User: The target is [RNA-polymerase]-subunit kinase, from Bilateria, and the binder is a nanobody.
Target sequence: MLRSERFWSALIVSTKACVVTRWYRSPELLFGARQYGVGVDIWAVGCILAELLLRVPFLPGESDLDQLTRIFQVMGTPNEENWPDVKSLPDYVQYKQFPPIPLRDIFTAAGDDLLDLIYKLLALYPLNRCSCTDALKMPYFSNKPAPTVGDKLPMPASYHAGVNKDAASKEDKGPTLKRKLPDSVDGGTLPKRLQF
Starting nanobody sequence: EVQLLESGGGLVQPGGSLRLSCAASGRTSGIYSMAWFRQAPGKERELVSEIILKRITNYADSVKGRFTISRDNSKNTLYLQMNSLKPEDTAVYYCNAELAYDGKITNYWGQGTLVTVSS

Co-folded model of the target and the binder:
Amino acid sequence: MLRSERFWSALIVSTKACVVTRWYRSPELLFGARQYGVGVDIWAVGCILAELLLRVPFLPGESDLDQLTRIFQVMGTPNEENWPDVKSLPDYVQYKQFPPIPLRDIFTAAGDDLLDLIYKLLALYPLNRCSCTDALKMPYFSNKPAPTVGDKLPMPASYHAGVNKDAASKEDKGPTLKRKLPDSVDGGTLPKRLQF
Amino acid sequence: EVQLLESGGGLVQPGGSLRLSCAASGRTSGIYSMAWFRQAPGKERELVSEIILKRITNYADSVKGRFTISRDNSKNTLYLQMNSLKPEDTAVYYCNAELAYDGKITNYWGQGTLVTVSS
């Protein structure tokens, strides 16, 4: 990942093009918040950055309930300590208590400065997310990488996909009956019938 | 499209071991998760184990400590090492891949491989 303001600006523009998909929707919006700030956009930026690093979508929910479940399975389930008044949100439902997964276990190639940026973009509590301006002040954008090896620069994903792969990826051969909410830990407080 | 090919099933005595393999081919770049499910006669298909984002492993309580899921990313092959097998592990085991691409989630399934645990 480039450590430049140009990259950051391009990331923000790319995020605006992707905001229609549930996958980039912030947890406060999924809980039905009627008043929200720029933190919803910061969340989406964090999800797109994660996708660029992973080369797959970070949190691809199949429903609003599944989207929140996938968020909490990675970031941990919110509580009153880390998200004051979360239970007052209009569509709040109680979720199973998931512990957070350390993001270094997911973004294994990221240095500490990039991990710190990702954590500030993807804080569950919206007020803990940084602004776009404050993100640029973080060490990730001022630290220098090791000498660059030109032959190792990443190629655009569309360039490689266009050269080597056909475009017909719509056909689904297998059944679509996979249960969406596999038992991740315990049965917890999930509805008696799994929601998909 | 993705094609999944399972192998490694068979008949084994209680306490024995088997290793299942699932080779993924086709458009594998969008694979978000891979998993093993099983279905015993008269029961619903249930999750056995999964790998999400190539890193996060989950296990059903009934197999935790006995089964180990792993993935060889260079070969796009999913494995399930099954140790200390019990008669209740008898089922058809299915490989699953979940692709997240172009705003959609698509699930692909193998045809299954039978595991029978009996003396």

Advisor: Every structure, contact and statement about binding here comes from computed models and computed interface scores; nothing was measured in the laboratory.

User: Both chains are numbered sequentially from the first residue shown. Trial 1 makes R55G + I105E, one mutation in CDR2 and one in CDR3. What is predicted?

Advisor: The pair is expected to reduce affinity sharply, and the parent sequence stays as it was. In the parent, the binder's R55 hydrogen-bonds to the target's T108 and packs against it, while the binder's I105 sits against W23, P60 and E62 of the target. With both mutations, the model no longer settles on a placement it trusts, so there are no new contacts to read. One likely problem is charge: E105 would bring a negative side chain to a spot beside the target's own acidic E62. Because G55 also gives up the whole arginine side chain, the loss can't be assigned to either mutation alone.

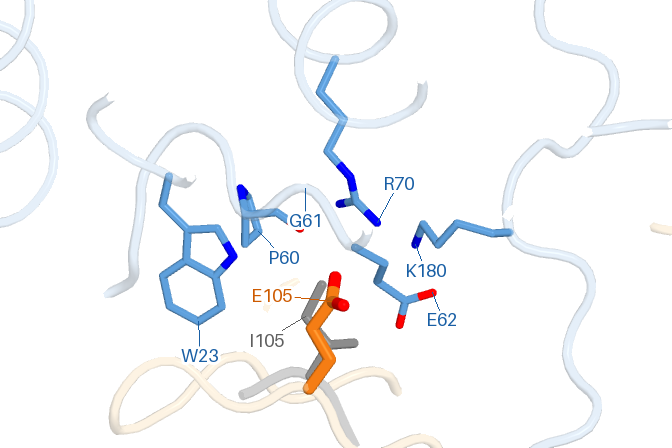
Close-up of I105E laid onto the earlier design's pose, with the old side chain gray, the new one orange, and target residues W23, P60, G61, E62, R70 and K180 blue. Throughout, dashed lines are the polar contacts of just the one model drawn; the text follows the consensus of the predictions, so the two can differ.

User: Trial 2 makes a single mutation in CDR2, L53G. What does it do?

Advisor: Predicted affinity is much lower, and L53 is kept. L53 rests on the target's L54 and F58, two hydrophobic residues. Glycine has no side chain to put there, and the binding pose becomes unreliable. Since nothing else changes, the drop belongs to this position: the likely reason is the lost hydrophobic contact.

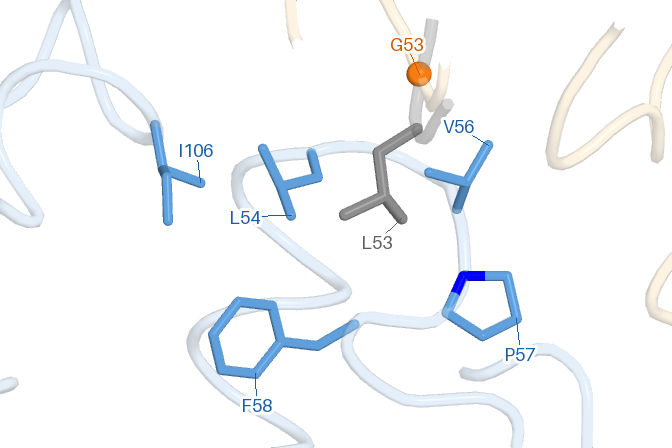
Close-up of L53G, with target residues L54, V56, P57, F58 and I106.

User: Trial 3 puts two phenylalanines into CDR3, E98F + I105F. How does that pair fare?

Advisor: Predicted affinity is essentially unchanged, so neither mutation is carried forward. The binder's E98 starts with a salt bridge to the target's R70, but also lies close to the target's E62, which has the same charge. F98 gives up the salt bridge and packs on P60 and E62 instead. F105 keeps E62 but loses W23 and P60. Elsewhere, Y32 now packs on F58, and R55 reaches I106, including a hydrogen bond to its backbone. Perhaps these gains and losses roughly cancel, though the pair can't show how much each mutation contributes.

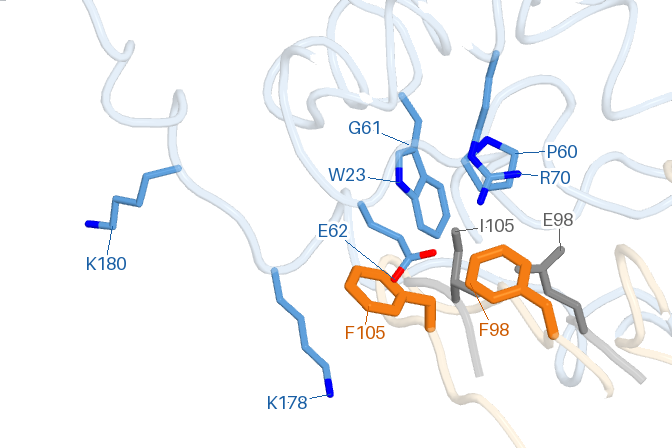
Close-up of E98F and I105F, with target residues W23, P60, G61, E62, R70, K178 and K180.

User: Trial 4 is K104R, also in CDR3. Does swapping one positive side chain for another matter?

Advisor: Hardly at all: predicted affinity stays level, and the parent sequence keeps K104. That lysine only grazes the target's W23. R104 grazes W23 too and comes near D186, but makes no firm contact with either. The charge is the same before and after, which probably explains why so little changes.

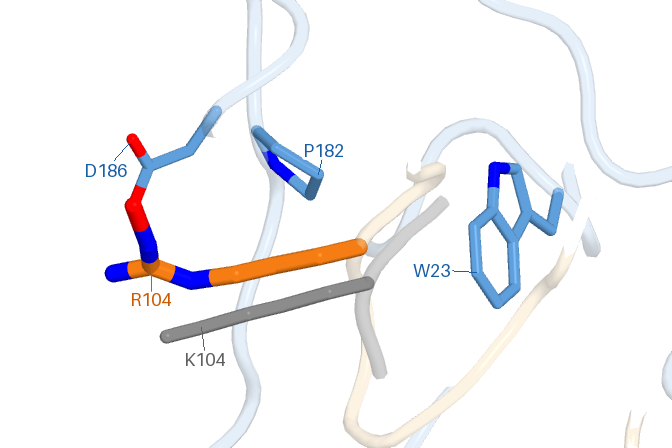
Close-up of K104R, the old binder laid onto the new pose, with target residues W23, P182 and D186.

User: Trial 5 combines E98K + Y101I in CDR3. What happens when the charge at 98 is reversed?

Advisor: No real change in affinity is expected, and the parent sequence stands. E98 pairs with the target's R70; K98 pairs with the target's E62 instead. The site offers both charges close together, so one salt bridge plausibly stands in for the other. At 101, both tyrosine and isoleucine make only slight contact with W23. The new pose also loses the hydrogen bond from the binder's Y32 to the backbone of F58, without a clear predicted cost overall.

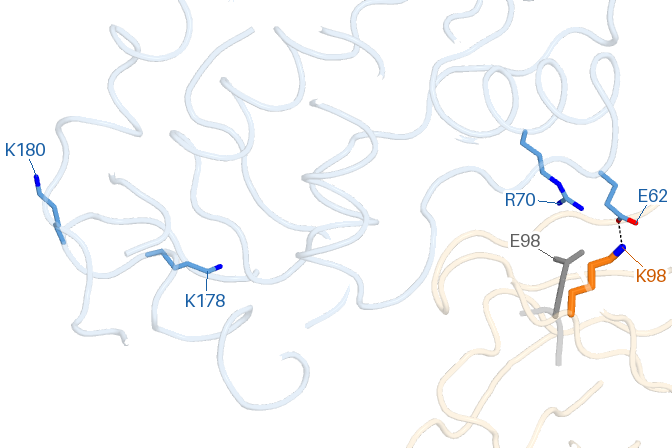
Close-up of E98K, with target residues E62, R70, K178 and K180.

User: Trial 6 is Y32K, in CDR1. What is the effect?

Advisor: This mutation is expected to reduce affinity by a wide margin, so Y32 remains. The tyrosine packs on the target's P57 and P60 and hydrogen-bonds to the backbone of F58. With lysine there, the model finds no dependable pose. The likely reason is that a flexible, charged chain is a poor replacement for an aromatic ring against prolines. As a single mutation, it ties the loss directly to position 32.

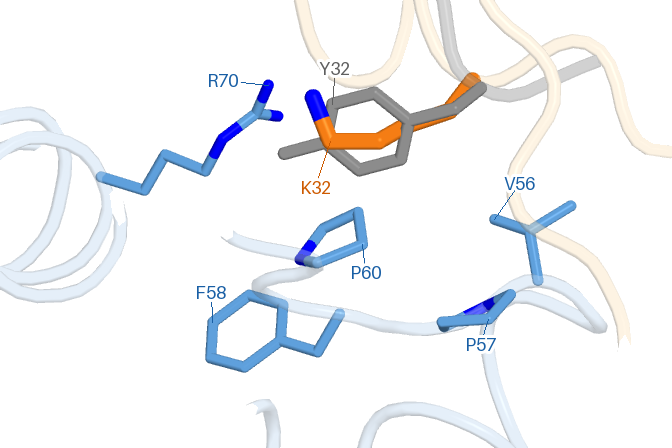
Close-up of Y32K, with target residues V56, P57, F58, P60 and R70.

User: Trial 7 returns to CDR2 with L53S. Is a small polar side chain acceptable there?

Advisor: Not according to the prediction: affinity is much lower, and the parent sequence again keeps L53. The leucine's packing on L54 and F58 of the target has no confident replacement, because the pose itself is lost. Serine is small and polar, so it probably can't cover those hydrophobic residues. L53G fared just as badly.

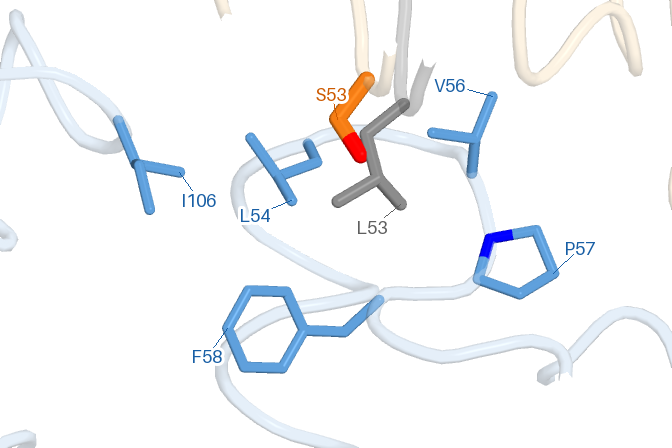
Close-up of L53S, with target residues L54, V56, P57, F58 and I106.

User: Trial 8 makes E50F + Y108N, in CDR2 and CDR3. Neither residue holds a steady target contact in the parent. Do the mutations matter?

Advisor: They do: predicted affinity is lower, though not as drastically as in the trials where the pose collapses. The parent sequence is unchanged. F50 and N108 make no steady contact with the target either. The visible difference is indirect: the pose shifts, and the binder's R55 loses its hydrogen bond to the target's T108. That may contribute, but the contacts don't fully explain the result or show which mutation is responsible.

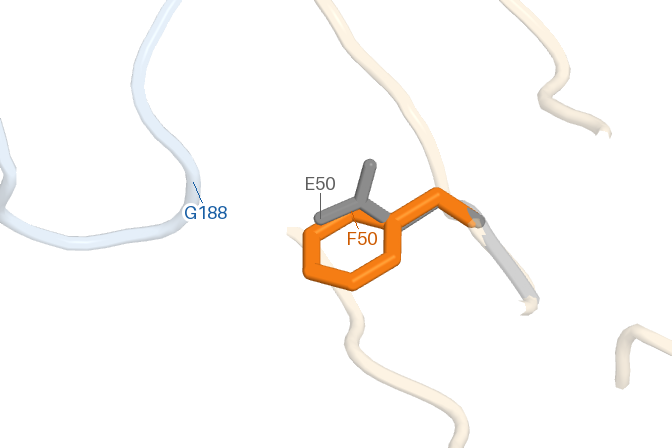
Close-up of E50F, the old binder laid onto the new pose, with target residue G188.

User: Trial 9 makes N96L + Y101F, both in CDR3. What is the outcome?

Advisor: Predicted affinity is about the same, and neither mutation is kept. N96 has no steady contact in the parent, while L96 packs on the target's K192. Position 101 only skims W23, as tyrosine or as phenylalanine. Meanwhile the binder's A100 stops packing on W23. A contact gained in one place and another lost nearby may offset each other.

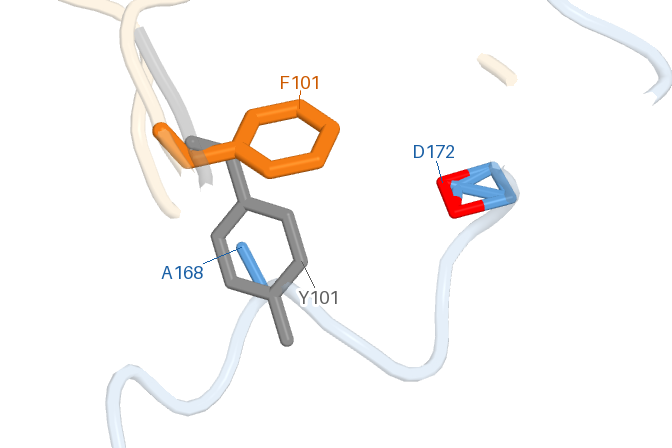
Close-up of Y101F, the old binder laid onto the new pose, with target residues A168 and D172.

User: Trial 10 joins L53M in CDR2 with A100V in CDR3. Both replacements are hydrophobic. Does that preserve binding?

Advisor: Not fully: the pair is expected to reduce affinity, so L53 and A100 stay. M53 still packs on the target's F58 but no longer on L54. V100 keeps all of A100's neighbors, namely W23, P57 and P60. The binder also adopts a different pose. The lost L54 contact is a possible cause, but valine's extra bulk could matter too, and this pair doesn't separate them.

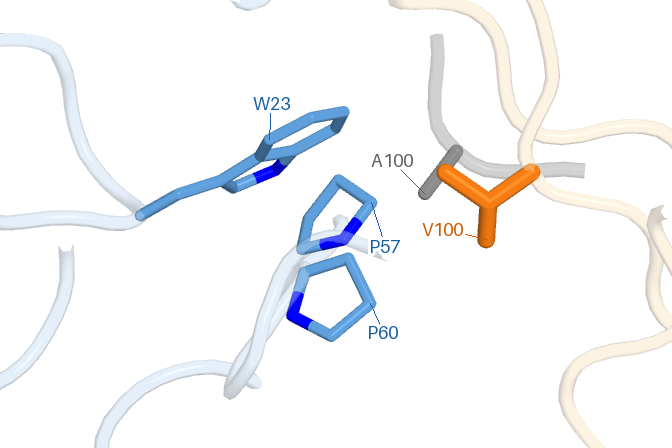
Close-up of A100V, with target residues W23, P57 and P60.

User: Trial 11 makes N58D + I105L, in CDR2 and CDR3. How does it compare?

Advisor: It comes out level with the parent sequence, which is retained. D58 just touches the target's K96, where N58 had no steady contact. L105 still packs on P60 and E62, though not on W23. With the shift in pose, R55 gains a hydrogen bond to the backbone of the target's D105. Leucine and isoleucine are similar in size and polarity, which probably helps position 105 absorb the swap.

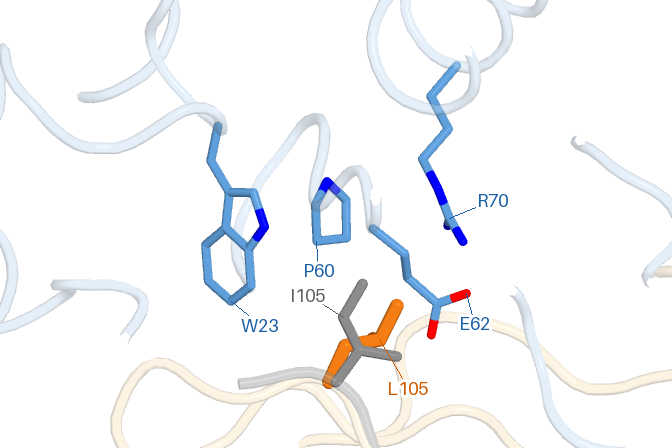
Close-up of I105L, the old binder laid onto the new pose, with target residues W23, P60, E62 and R70.

User: Trial 12 is S29T, in CDR1. What does this small change do?

Advisor: It leaves predicted affinity about where it was, and S29 stays. The serine lies at the edge, lightly touching R55 and V56 of the target; T29 touches only V56. As the pose shifts, the binder's own R55 packs on I106, and E98 forms a salt bridge with the target's R179. Those look like useful additions, yet the prediction shows no clear benefit, and the contacts don't say why.

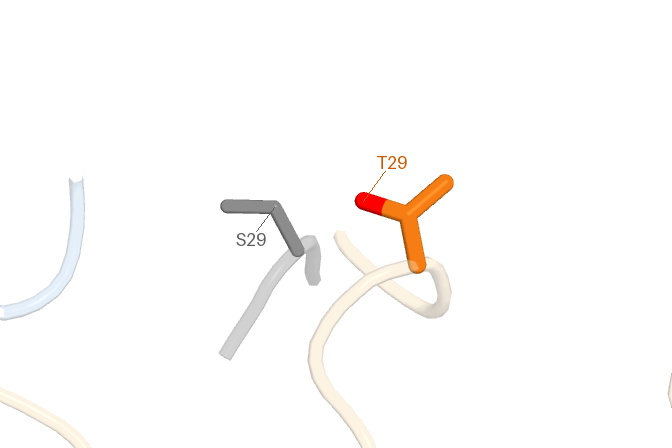
Close-up of S29T, with no target residue close enough to be drawn.

User: Trial 13 changes two neighboring CDR2 residues, L53I + R55K. Does it help or hurt?

Advisor: Neither, as far as the prediction can tell, so the parent sequence holds. I53 keeps L54 and F58 and adds the target's I106. K55 keeps the hydrogen bond to T108, adds one to the backbone of I106 and packs on that residue. The binder's K54 also gains contacts with L54 and V56. The list of contacts grows, but predicted affinity doesn't follow, a reminder that counting contacts is not enough. Both replacements preserve the character of the original side chains, which may be why the pair is tolerated.

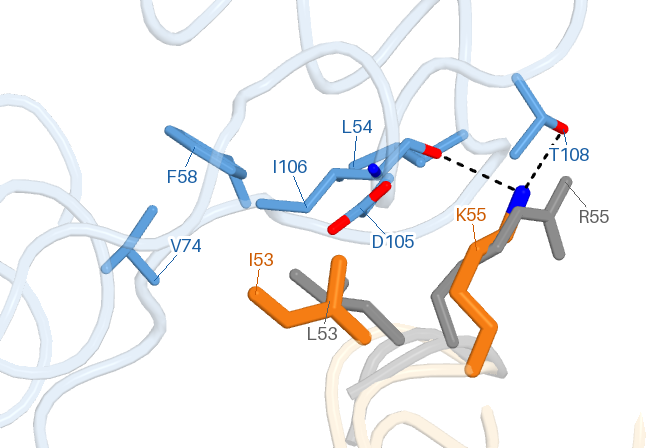
Close-up of L53I and R55K, the old binder laid onto the new pose, with target residues L54, F58, V74, D105, I106 and T108.

User: Trial 14 makes I56T + Y108Q, in CDR2 and CDR3. What is predicted?

Advisor: Predicted affinity is far lower, and I56 and Y108 remain. I56 packs on two target isoleucines, I101 and I106; T56 holds only I101. Position 108 has no steady target contact before or after. The binder's A100 also loses W23, but the same loss accompanied an unchanged prediction in trial 9. The weaker hydrophobic contact at 56 is therefore the more likely factor, although Y108Q can't be ruled out.

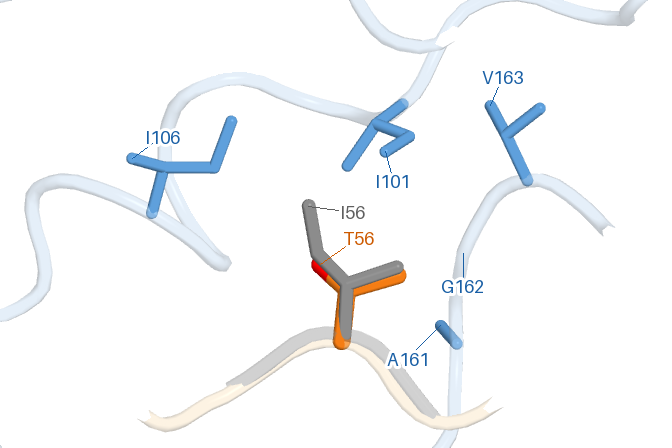
Close-up of I56T, the old binder laid onto the new pose, with target residues I101, I106, A161, G162 and V163.

User: Trial 15 makes Y32W + N107Y, in CDR1 and CDR3. How does this pair do?

Advisor: It is expected to enhance affinity, and both mutations enter the parent sequence. Y32 packed on P57 and P60 of the target; W32 packs on V56, P60 and R70, and hydrogen-bonds to the backbones of P57 and F58. N107 only brushed the target's E62, whereas Y107 packs on it and hydrogen-bonds to it. K54 gains a hydrogen bond to the backbone of L54, and E98 no longer sits close to the like-charged E62. Larger aromatic side chains probably cover more of the target at both positions, but the two mutations share the credit.

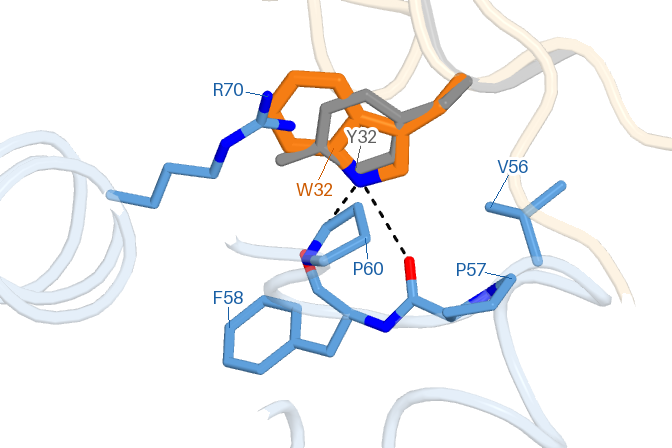
Close-up of Y32W, the old binder laid onto the new pose, with target residues V56, P57, F58, P60 and R70.

User: Trial 16 starts from that updated parent sequence and makes L53F in CDR2. What does the phenylalanine do?

Advisor: Predicted affinity is higher again, so L53F joins Y32W and N107Y in the parent sequence. In the updated parent, L53 packed only on the target's F58. F53 packs on L54, F58, V74 and I106, all hydrophobic. The shifted pose also lets I56 pack on D105 and E98 form a salt bridge with R179, while W32 loses R70 and K54 loses its hydrogen bond to L54. This mutation was made alone, so the gain is its own, probably because the larger ring fills more of the hydrophobic surface.

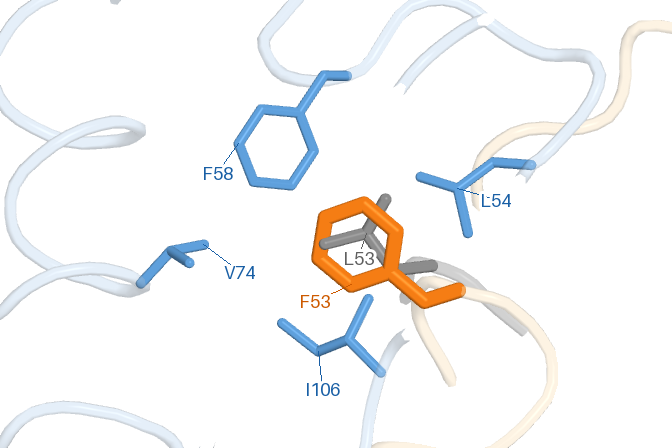
Close-up of L53F, the old binder laid onto the new pose, with target residues L54, F58, V74 and I106.

User: Trial 17 makes T57P + I105V, in CDR2 and CDR3. What changes?

Advisor: Very little in predicted affinity, and the parent sequence keeps T57 and I105. Position 57 has no steady target contact with either residue. In this parent, I105 packs on W23, P60, G61 and E62; V105 keeps only P60 and E62. E98 also loses its salt bridge with R179. Valine is smaller but still hydrophobic, which may be enough to hold the essential part of the contact.

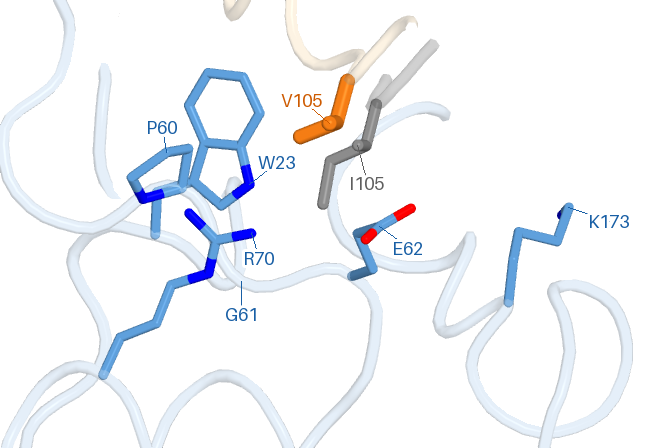
Close-up of I105V, with target residues W23, P60, G61, E62, R70 and K173.

User: Trial 18 makes R55S + I56R, side by side in CDR2. What is the prediction?

Advisor: The pair is expected to reduce affinity severely, and neither mutation is adopted. R55 hydrogen-bonds to the backbone of the target's I106 and packs on T108; S55 merely grazes I101 and D105. I56 packs on I101, D105 and I106, while R56 packs on F98 and I101. W32 regains R70, but that doesn't rescue the prediction. Moving the positive charge from 55 to 56 probably costs both the arginine's reach and the isoleucine's hydrophobic contact, though the shares can't be separated.

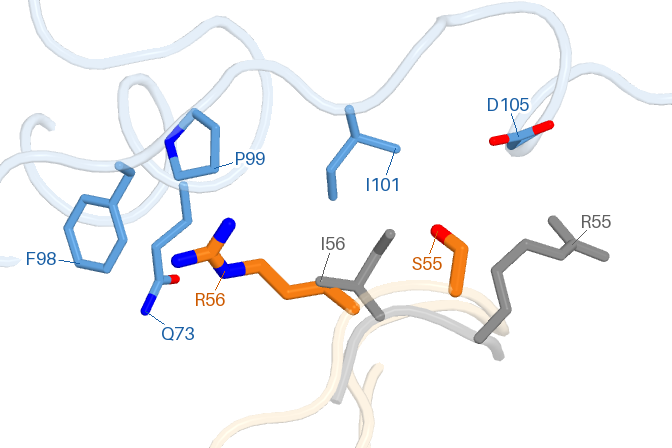
Close-up of R55S and I56R, the old binder laid onto the new pose, with target residues Q73, F98, P99, I101 and D105.

User: Which sequence is the overall best, and how does it compare with the start?

Advisor: It is the starting nanobody with Y32W, N107Y and L53F, and its predicted affinity is far higher than the start's.
Best sequence: EVQLLESGGGLVQPGGSLRLSCAASGRTSGIWSMAWFRQAPGKERELVSEIIFKRITNYADSVKGRFTISRDNSKNTLYLQMNSLKPEDTAVYYCNAELAYDGKITYYWGQGTLVTVSS

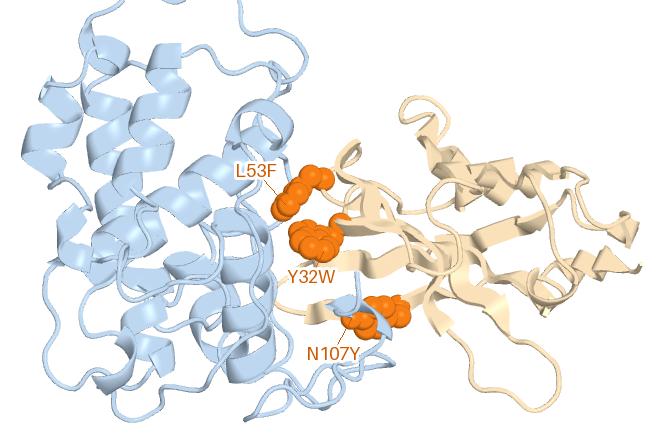
The whole final complex, with the target pale blue, the binder pale orange, and the side chains that differ from the start shown as orange spheres.

User: What, then, does this target want from a binder?

Advisor: The predictions favor an aromatic, hydrophobic core with polar contacts around it. At 53, a large hydrophobic side chain should cover the target's L54, F58, V74 and I106: phenylalanine does best, while glycine and serine are badly disfavored. At 32, an aromatic residue suits V56, P57, F58 and P60. Tryptophan belongs to a favorable pair, and lysine is strongly disfavored.

At 56, isoleucine is the safe choice against I101 and I106; threonine and arginine both appear in pairs that fare far worse. At 55, a long, positively charged side chain can reach I106 and T108. Lysine is tolerated alongside L53I, whereas glycine and serine occur only in poor pairs.

In CDR3, position 105 accepts leucine, valine or phenylalanine in pairs that change little, but glutamate beside the target's E62 looks risky. Y107 contacts that same E62, sharing its credit with Y32W. A small A100 fits against W23, P57 and P60; valine was tried only in a pair that fares worse. E98 can form salt bridges with R70, R179 and R193, yet pairs containing phenylalanine or lysine there hold level, so the charge looks helpful rather than essential. E50 pairs with R193 in the final model, and replacing it is a doubtful move, since E50F + Y108N lowers the prediction.

Above all, the predictions advise against small or polar side chains at 53 and charge at 32, the clearest lessons because single mutations show them.